Side-chain changes in a minibinder against a bacterial STAS domain

The surface covered by the binder had two parts: an exposed strand at the N-terminus of the target, and an adjoining pair of helices on which leucines lay among lysines and arginines. The target was a bacterial STAS domain-containing protein, and the binder was a 63-residue minibinder with one strand and three helices.

Target sequence: MKFTIDKHEKYVIIQPHVELLDGDSAPKIKLEFLLRNSGGQRNIVFDLSHVKDADSSGLRTGLLAHRLCKAAGGVFILACANQRIKNLISVCKLDGVLTVAPNTAEAEDLIFSKELEKDLRGATEEG

Starting binder sequence: NPPYGEVIYEGYNRRTARKAVRRLLSKPQGRETARRLLRSMGGYRPDMTVDDLEEALLDFIFN

Predicted structure:
């Protein structure tokens, strides 16, 4: 499986080059999430622009990433999810758990907002 | 628009993943990440050794 990683100072964008997000594509994605989170990356954008469909196994990989990012004080965002993926999120009752953004630019805005919130609480890195 | 950073190709296997998992588990933060994950997803036992964590993570990754 091929995927692209775009590293930024406060977040990483991970884009899988698969049309179907399922149990066959999940192993490398799971390892990548584990490695990035254990290395200190708390904010992850999962860019689904190549993904045409997913199953519940594929979505559980996203739930893993959400839990890892949240525990590190960061966020996990699904970007560019198509309508089929959004419907699956709803059927799996994950609307209140998984964060969806229409594109990577809006995902970045959400991350910046969250990092600014942390700075205003007195734990500032921005300056 | 799509990322333009590093491209990661397929071609990993259990042996390659084991190396990465061992590096992760060599650090206290990595061991705690593994325990937290296994608690949330199932398969955690309180008496697991580092070798047990390694095999459980590999099983989780490939299954």
């Amino acid at each position: 499986m091929k995927f692209t990683i775009d590293k930024h100072e406060k977040y990483v964008i991970i884009q899988p080059h698969v049309e179907l997000l399922d149990g066959d594509s999940a192993p490398k994605i799971k390892l990548e999430f584990l490695l990035r989170n254990s290395g200190g990356q708390r904010n992850i954008v999962f860019d689904l622009s190549h993904v045409k469909d997913a199953d519940s196994s594929g979505l559980r990989t996203g739930l893993l990433a959400h839990r890892l990012c949240k525990a590190a004080g960061g966020v996990f965002i699904l970007a560019c999810a198509n309508q089929r993926i959004k419907n699956l999120i709803s059927v799996c009752k994950l609307d209140g758990v998984l964060t969806v953004a229409p594109n990577t630019a809006e995902a970045e805005d959400l991350i910046f907002s969250k990092e600014l919130e942390k700075d205003l609480r007195g734990a500032t890195e921005e300056g | 628009n799509p990322p333009y950073g590093e491209v990661i190709y397929e071609g990993y296997n259990r042996r390659t993943a084991r190396k990465a998992v061992r590096r992760l588990l060599s650090k206290p933060q990595g061991r705690e990440t593994a325990r937290r994950l296994l608690r949330s997803m199932g398969g955690y036992r309180p008496d697991m050794t580092v070798d047990d964590l390694e095999e459980a993570l590999l099983d989780f990754i490939f299954n």

All structures and changes in binding described here were predicted by computation, not measured. In the starting model, the binder's strand paired with the target's strand through backbone hydrogen bonds, while its helices rested against the target's helices. Each variant carried one mutation and was compared with the baseline, meaning the best design up to that point.

The binder carrying R36->M, in its second helix, was predicted to match the baseline in binding the target. Arginine had rested on target A71, and methionine reached target L68 as well. The pose shifted and the binder's N-terminal loop picked up contacts, but these brought no net advantage, and the mutation was not kept.

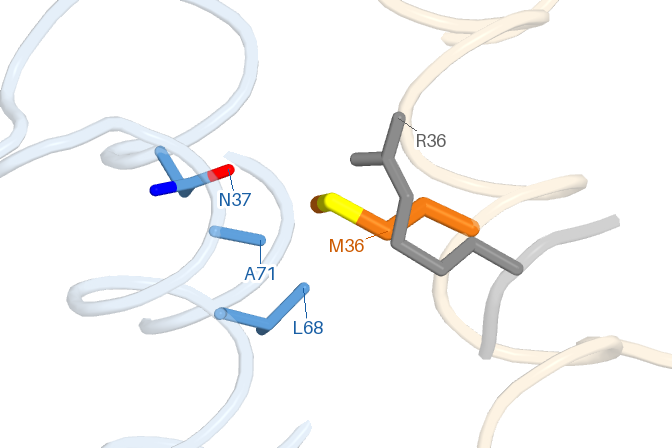
R36->M near target N37, L68 and A71, with the old side chain in gray, the new one in orange and target residues in blue. In every panel, a dashed line is a polar contact in that particular model; the discussion ignores those that don't recur across predictions.

F60->I, in the third helix, appeared to improve predicted binding greatly. Phenylalanine had lain against target K30 and L64. Isoleucine kept the L64 contact and the backbone hydrogen bond to K30, but no longer packed against that lysine. Elsewhere, binder Y9 gained contacts with target F3 and K28, binder E6 met target K2, and binder S40 lost a hydrogen bond to target R67. The smaller side chain may have let the whole binder settle more favorably. This variant became the baseline.

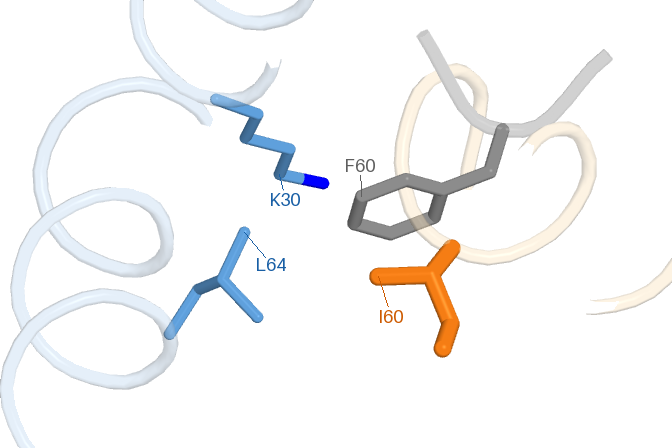
F60->I beside target K30 and L64.

Introduced into the first helix, A20->P left the predicted affinity about the same. Alanine and proline both touched target L31. Proline often disturbs a helix, but the model seemed to accommodate it here. Alanine was retained.

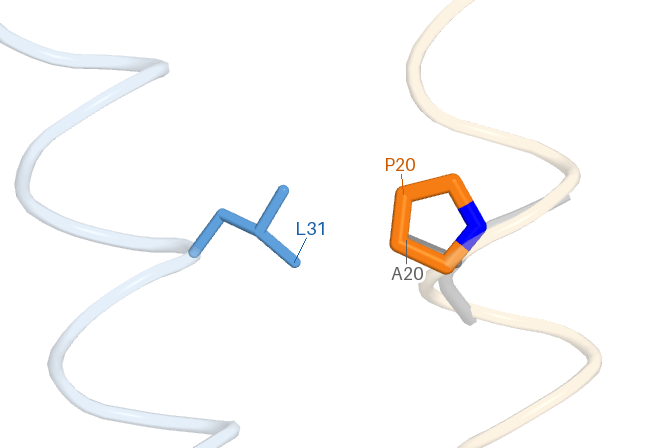
A20->P beside target L31.

Following S40->W, in the second helix, predicted binding was sharply reduced. Serine had only grazed target R67, whereas tryptophan pressed against both R67 and L63 of the target. More contact need not mean a better fit: the bulky indole may have crowded this part of the interface. Serine stayed.

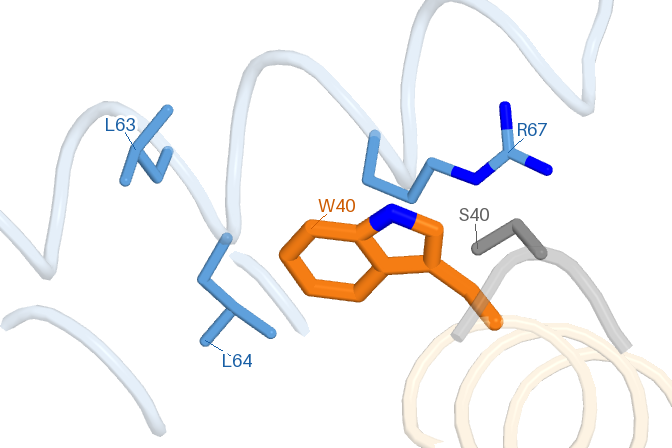
S40->W with target L63, L64 and R67.

The variant carrying F62->Y, at the end of the third helix, was predicted to bind about as well as the baseline. Either ring rested on target P27, and the added hydroxyl found no hydrogen-bonding partner on the target. The baseline was unchanged.

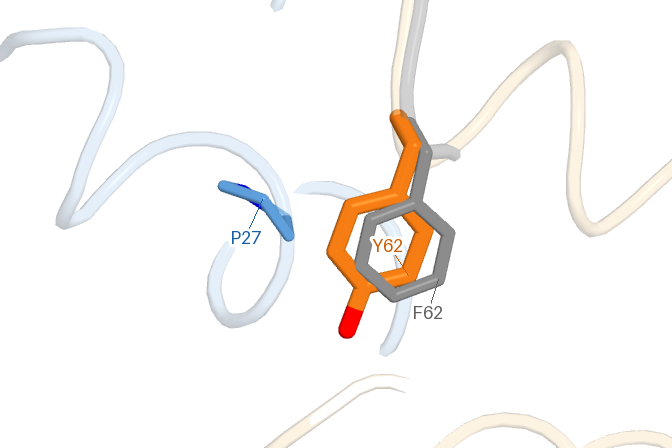
F62->Y beside target P27.

L37->M, in the second helix, appeared to impair modelled binding severely. Leucine had sat against target L64 and L68; methionine kept both and also reached target L34. The contacts alone did not explain the loss, although a branched, less flexible leucine may fit this hydrophobic patch better. The mutation was discarded.

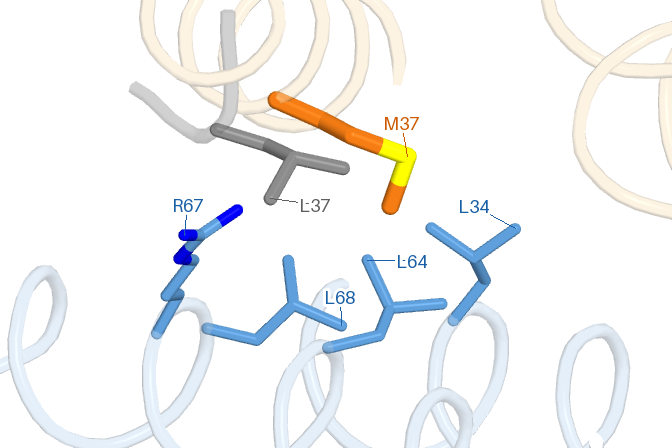
L37->M among target L34, L64, R67 and L68.

Placed in the first helix, L24->M gave an improved predicted affinity. Both side chains contacted target L34, L35 and S38, while nearby, binder L57 replaced binder I61 against target L34. The longer, more pliable methionine may have allowed a small repacking around that leucine. The same exchange had thus gone opposite ways at binder positions 37 and 24. M24 was carried forward alongside I60.

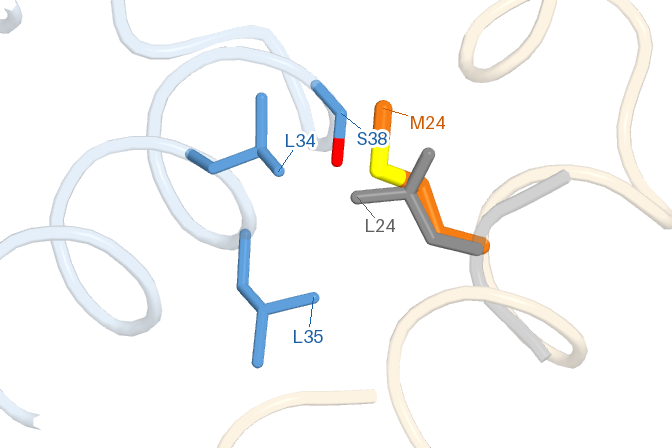
L24->M against target L34, L35 and S38.

After Y12->F, in the loop following the binder's strand, computed binding was enhanced. The ring still lay against target P27, K28 and L31, but the tyrosine's hydrogen bond to the P27 backbone was gone. Binder S40 also gained a backbone hydrogen bond to target R67. A hydroxyl must shed water to enter an interface, and its bond here may not have repaid that cost. F12 joined the baseline.

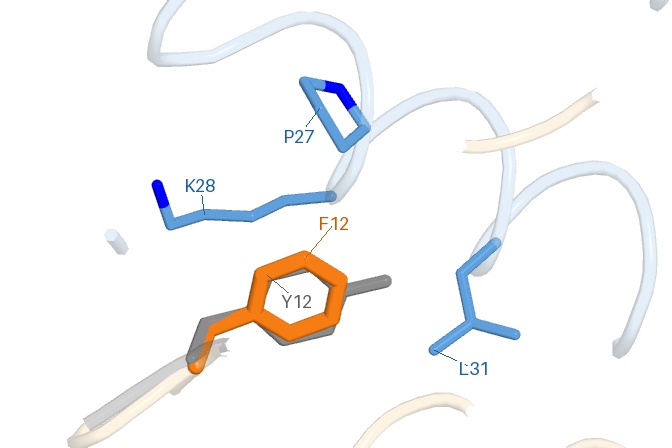
Y12->F against target P27, K28 and L31.

With I8->P in its strand, the binder was predicted to underperform the baseline. Isoleucine had leaned on target K2, whereas proline made no lasting contact with the target. Proline restricts the backbone and lacks an amide hydrogen, so it probably suited the paired strand poorly. It was not adopted.

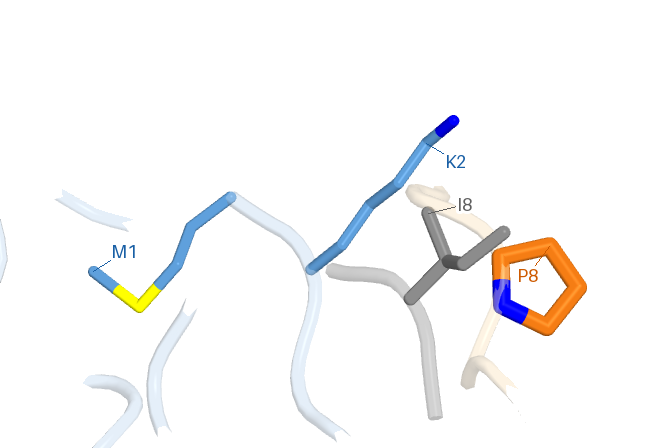
I8->P near target M1 and K2.

At the same position, I8->Y appeared to have little effect on predicted binding. Tyrosine lay along target K2 as isoleucine had. Both residues are comfortable in strands, and the larger ring seemed to add nothing, so isoleucine remained.

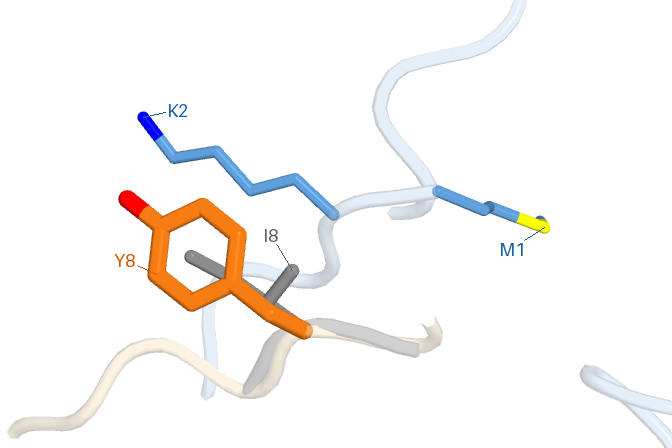
I8->Y near target M1 and K2.

Introduced into the same strand, E6->D conserved the predicted affinity. The shorter acid preserved both the packing and the salt bridge with target K2, and added a hydrogen bond to target T4. That bond may have gained little in competition with water. Glutamate was kept.

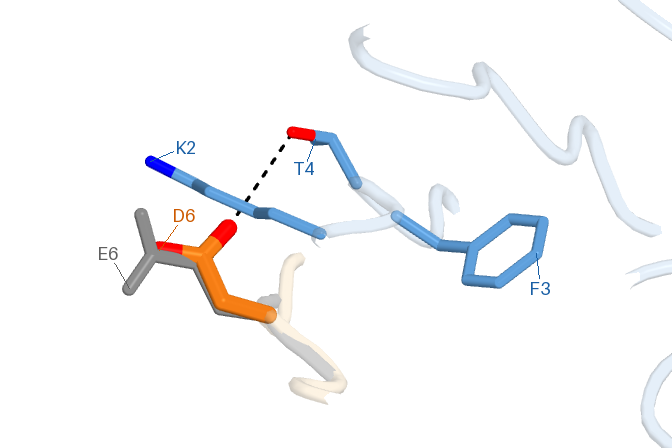
E6->D alongside target K2, F3 and T4.

Following Y4->Q, in the N-terminal loop, modelled binding was essentially unaltered. Packing against target K7 gave way to a hydrogen bond with its backbone, and binder I61 took over the contact with target L34 from binder M24 and L57. These exchanges seemed to balance, and the baseline stood.

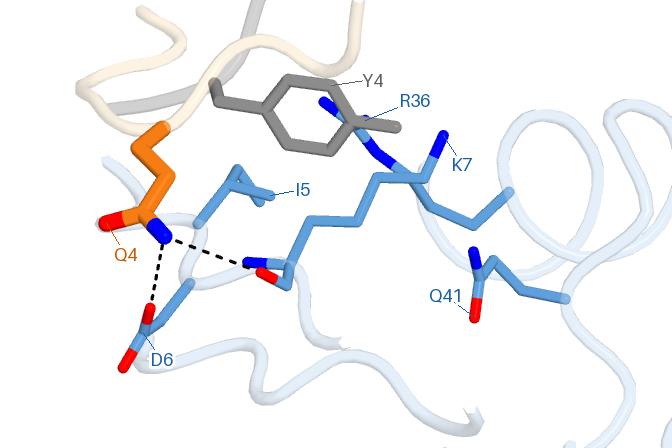
Y4->Q with target I5, D6, K7, R36 and Q41.

The binder carrying Y4->K was also predicted to equal the baseline. Lysine lay against target D6 instead of target K7, but formed no salt bridge despite the opposite charges. Position 4 therefore seemed indifferent among aromatic, neutral polar and basic side chains, and tyrosine stayed.

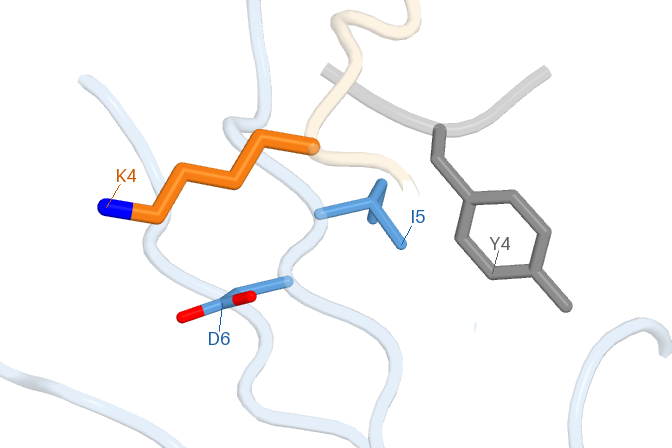
Y4->K near target I5 and D6, with the old binder laid onto the new pose.

F62->L appeared to make no real difference to computed binding. Leucine only brushed target P27, on which the phenyl ring had rested, while neighboring binder I61 gained a backbone hydrogen bond to target K30 and a contact with target L34. An aromatic ring thus seemed dispensable at position 62, though the mutation was not carried forward.

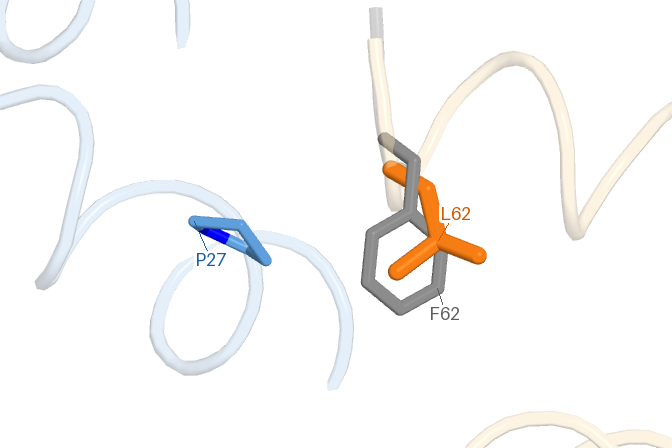
F62->L beside target P27.

In the loop after the strand, F12->H compromised the predicted affinity. Phenylalanine had spanned target P27, K28 and L31, but histidine touched only K28, and binder Y9 lost its own contact with that lysine. Taken with the tyrosine result, this suggested that the site preferred a wholly nonpolar ring. Phenylalanine was retained.

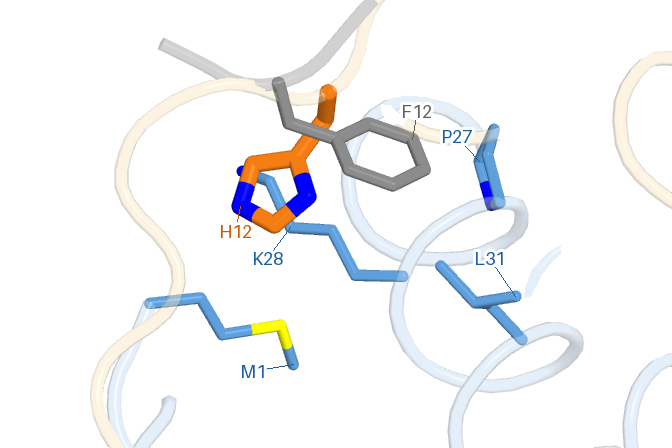
F12->H with target M1, P27, K28 and L31.

After Q29->S, in the second helix, predicted binding was much as before. Glutamine had skimmed target S38 and G39, whereas serine hydrogen-bonded to the S38 backbone. The binder's N-terminal loop gained contacts, but binder S40 lost its bond to target R67 and binder L57 left target L34. Gains and losses may have cancelled, and the variant was set aside.

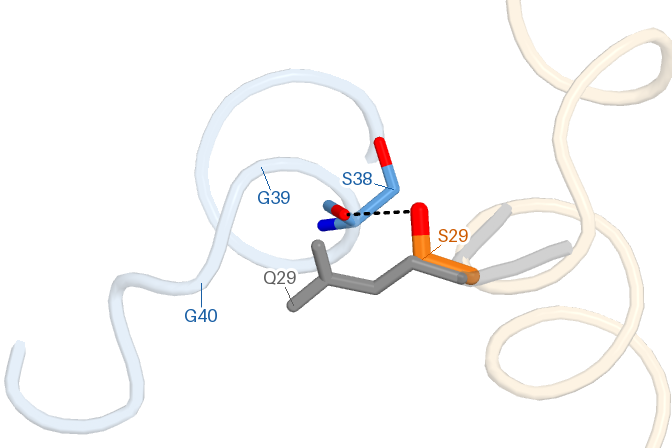
Q29->S near target S38, G39 and G40.

The variant bearing I8->E was expected to bind on a par with the baseline. Glutamate lay against target K2, as isoleucine had, while binder E6 lost its packing and salt bridge with that lysine. Tolerance of both glutamate and tyrosine supported the idea that proline's difficulty lay in the backbone. The baseline did not change.

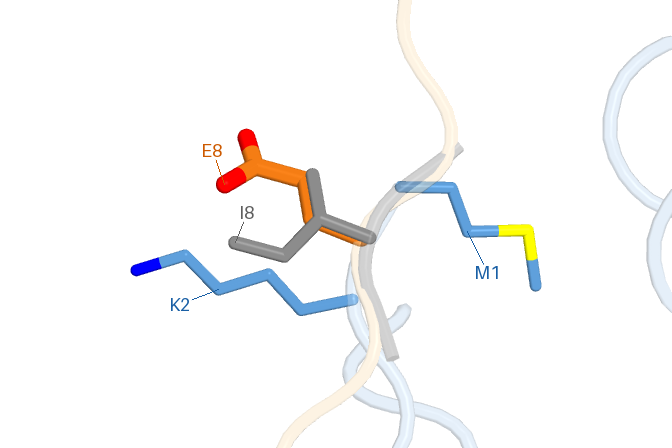
I8->E near target M1 and K2.

M41->I, in the second helix, appeared neutral for predicted binding. Both residues rested against target R67, whose long side chain can presumably accept either nonpolar shape. Methionine was left in place.

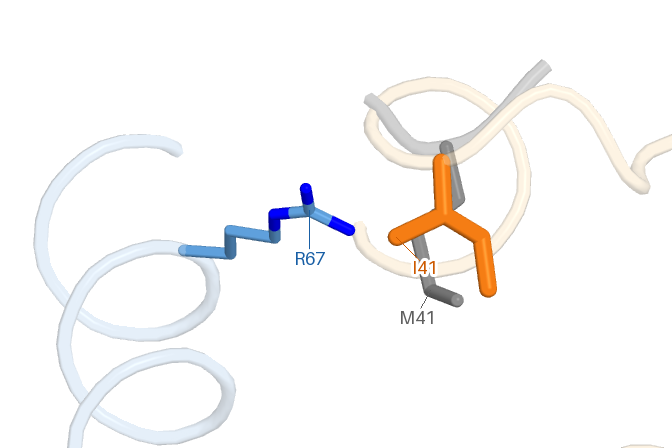
M41->I beside target R67.

Introduced into the third helix, I61->W gave a far lower predicted affinity. Isoleucine had fitted against target P27 and L31, while tryptophan spread across target K30, L31, L34 and L64. Binder M41, L57 and F62 lost their respective contacts with target R67, L34 and P27, which suggested that the large ring had wedged other side chains away from the surface. The mutation was rejected.

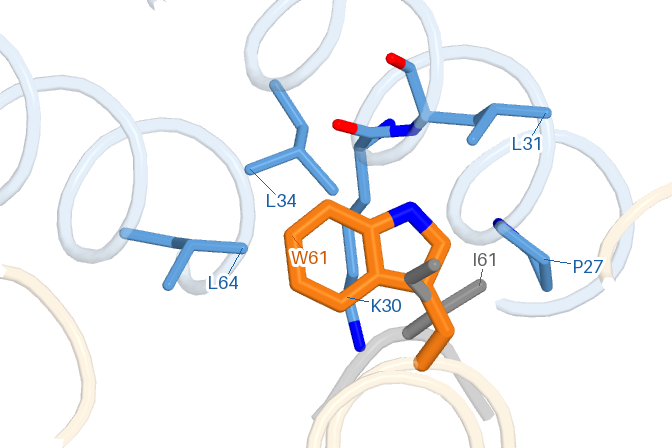
I61->W among target P27, K30, L31, L34 and L64.

The best design overall combined F60->I, L24->M and Y12->F. It was predicted to bind far better than the starting binder, and its interface was modelled with confidence.

Final binder sequence: NPPYGEVIYEGFNRRTARKAVRRMLSKPQGRETARRLLRSMGGYRPDMTVDDLEEALLDIIFN

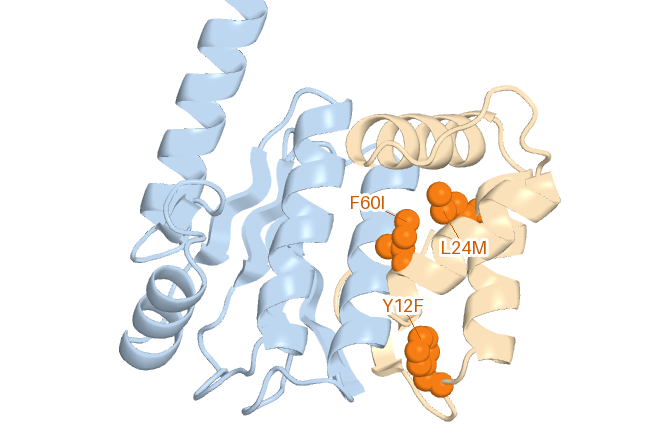
The final complex, with the target in pale blue, the binder in pale orange and the side chains changed by Y12->F, L24->M and F60->I as orange spheres.

Against this target, the predictions favored closely fitted nonpolar side chains over the helical face. These were binder I60 on target L64, binder L37 on target L64 and L68, binder I61 on target P27 and L31, and binder M24 on target L34, L35 and S38. At binder position 12, which covered target P27, K28 and L31, phenylalanine was preferred to either more polar ring. The other part of the final interface was a backbone pairing of binder G5, V7 and Y9 with target I5, F3 and M1, which called for residues compatible with a strand.

Binder positions 4, 6, 20, 29, 36, 41 and 62 tolerated the replacements tried, and new hydrogen bonds at positions 4, 6 and 29 brought no net predicted gain. The predictions argued against proline at position 8, histidine at 12 and methionine at 37, and against tryptophan at 40 or 61, where a larger side chain touched more of the target yet gave much weaker modelled binding.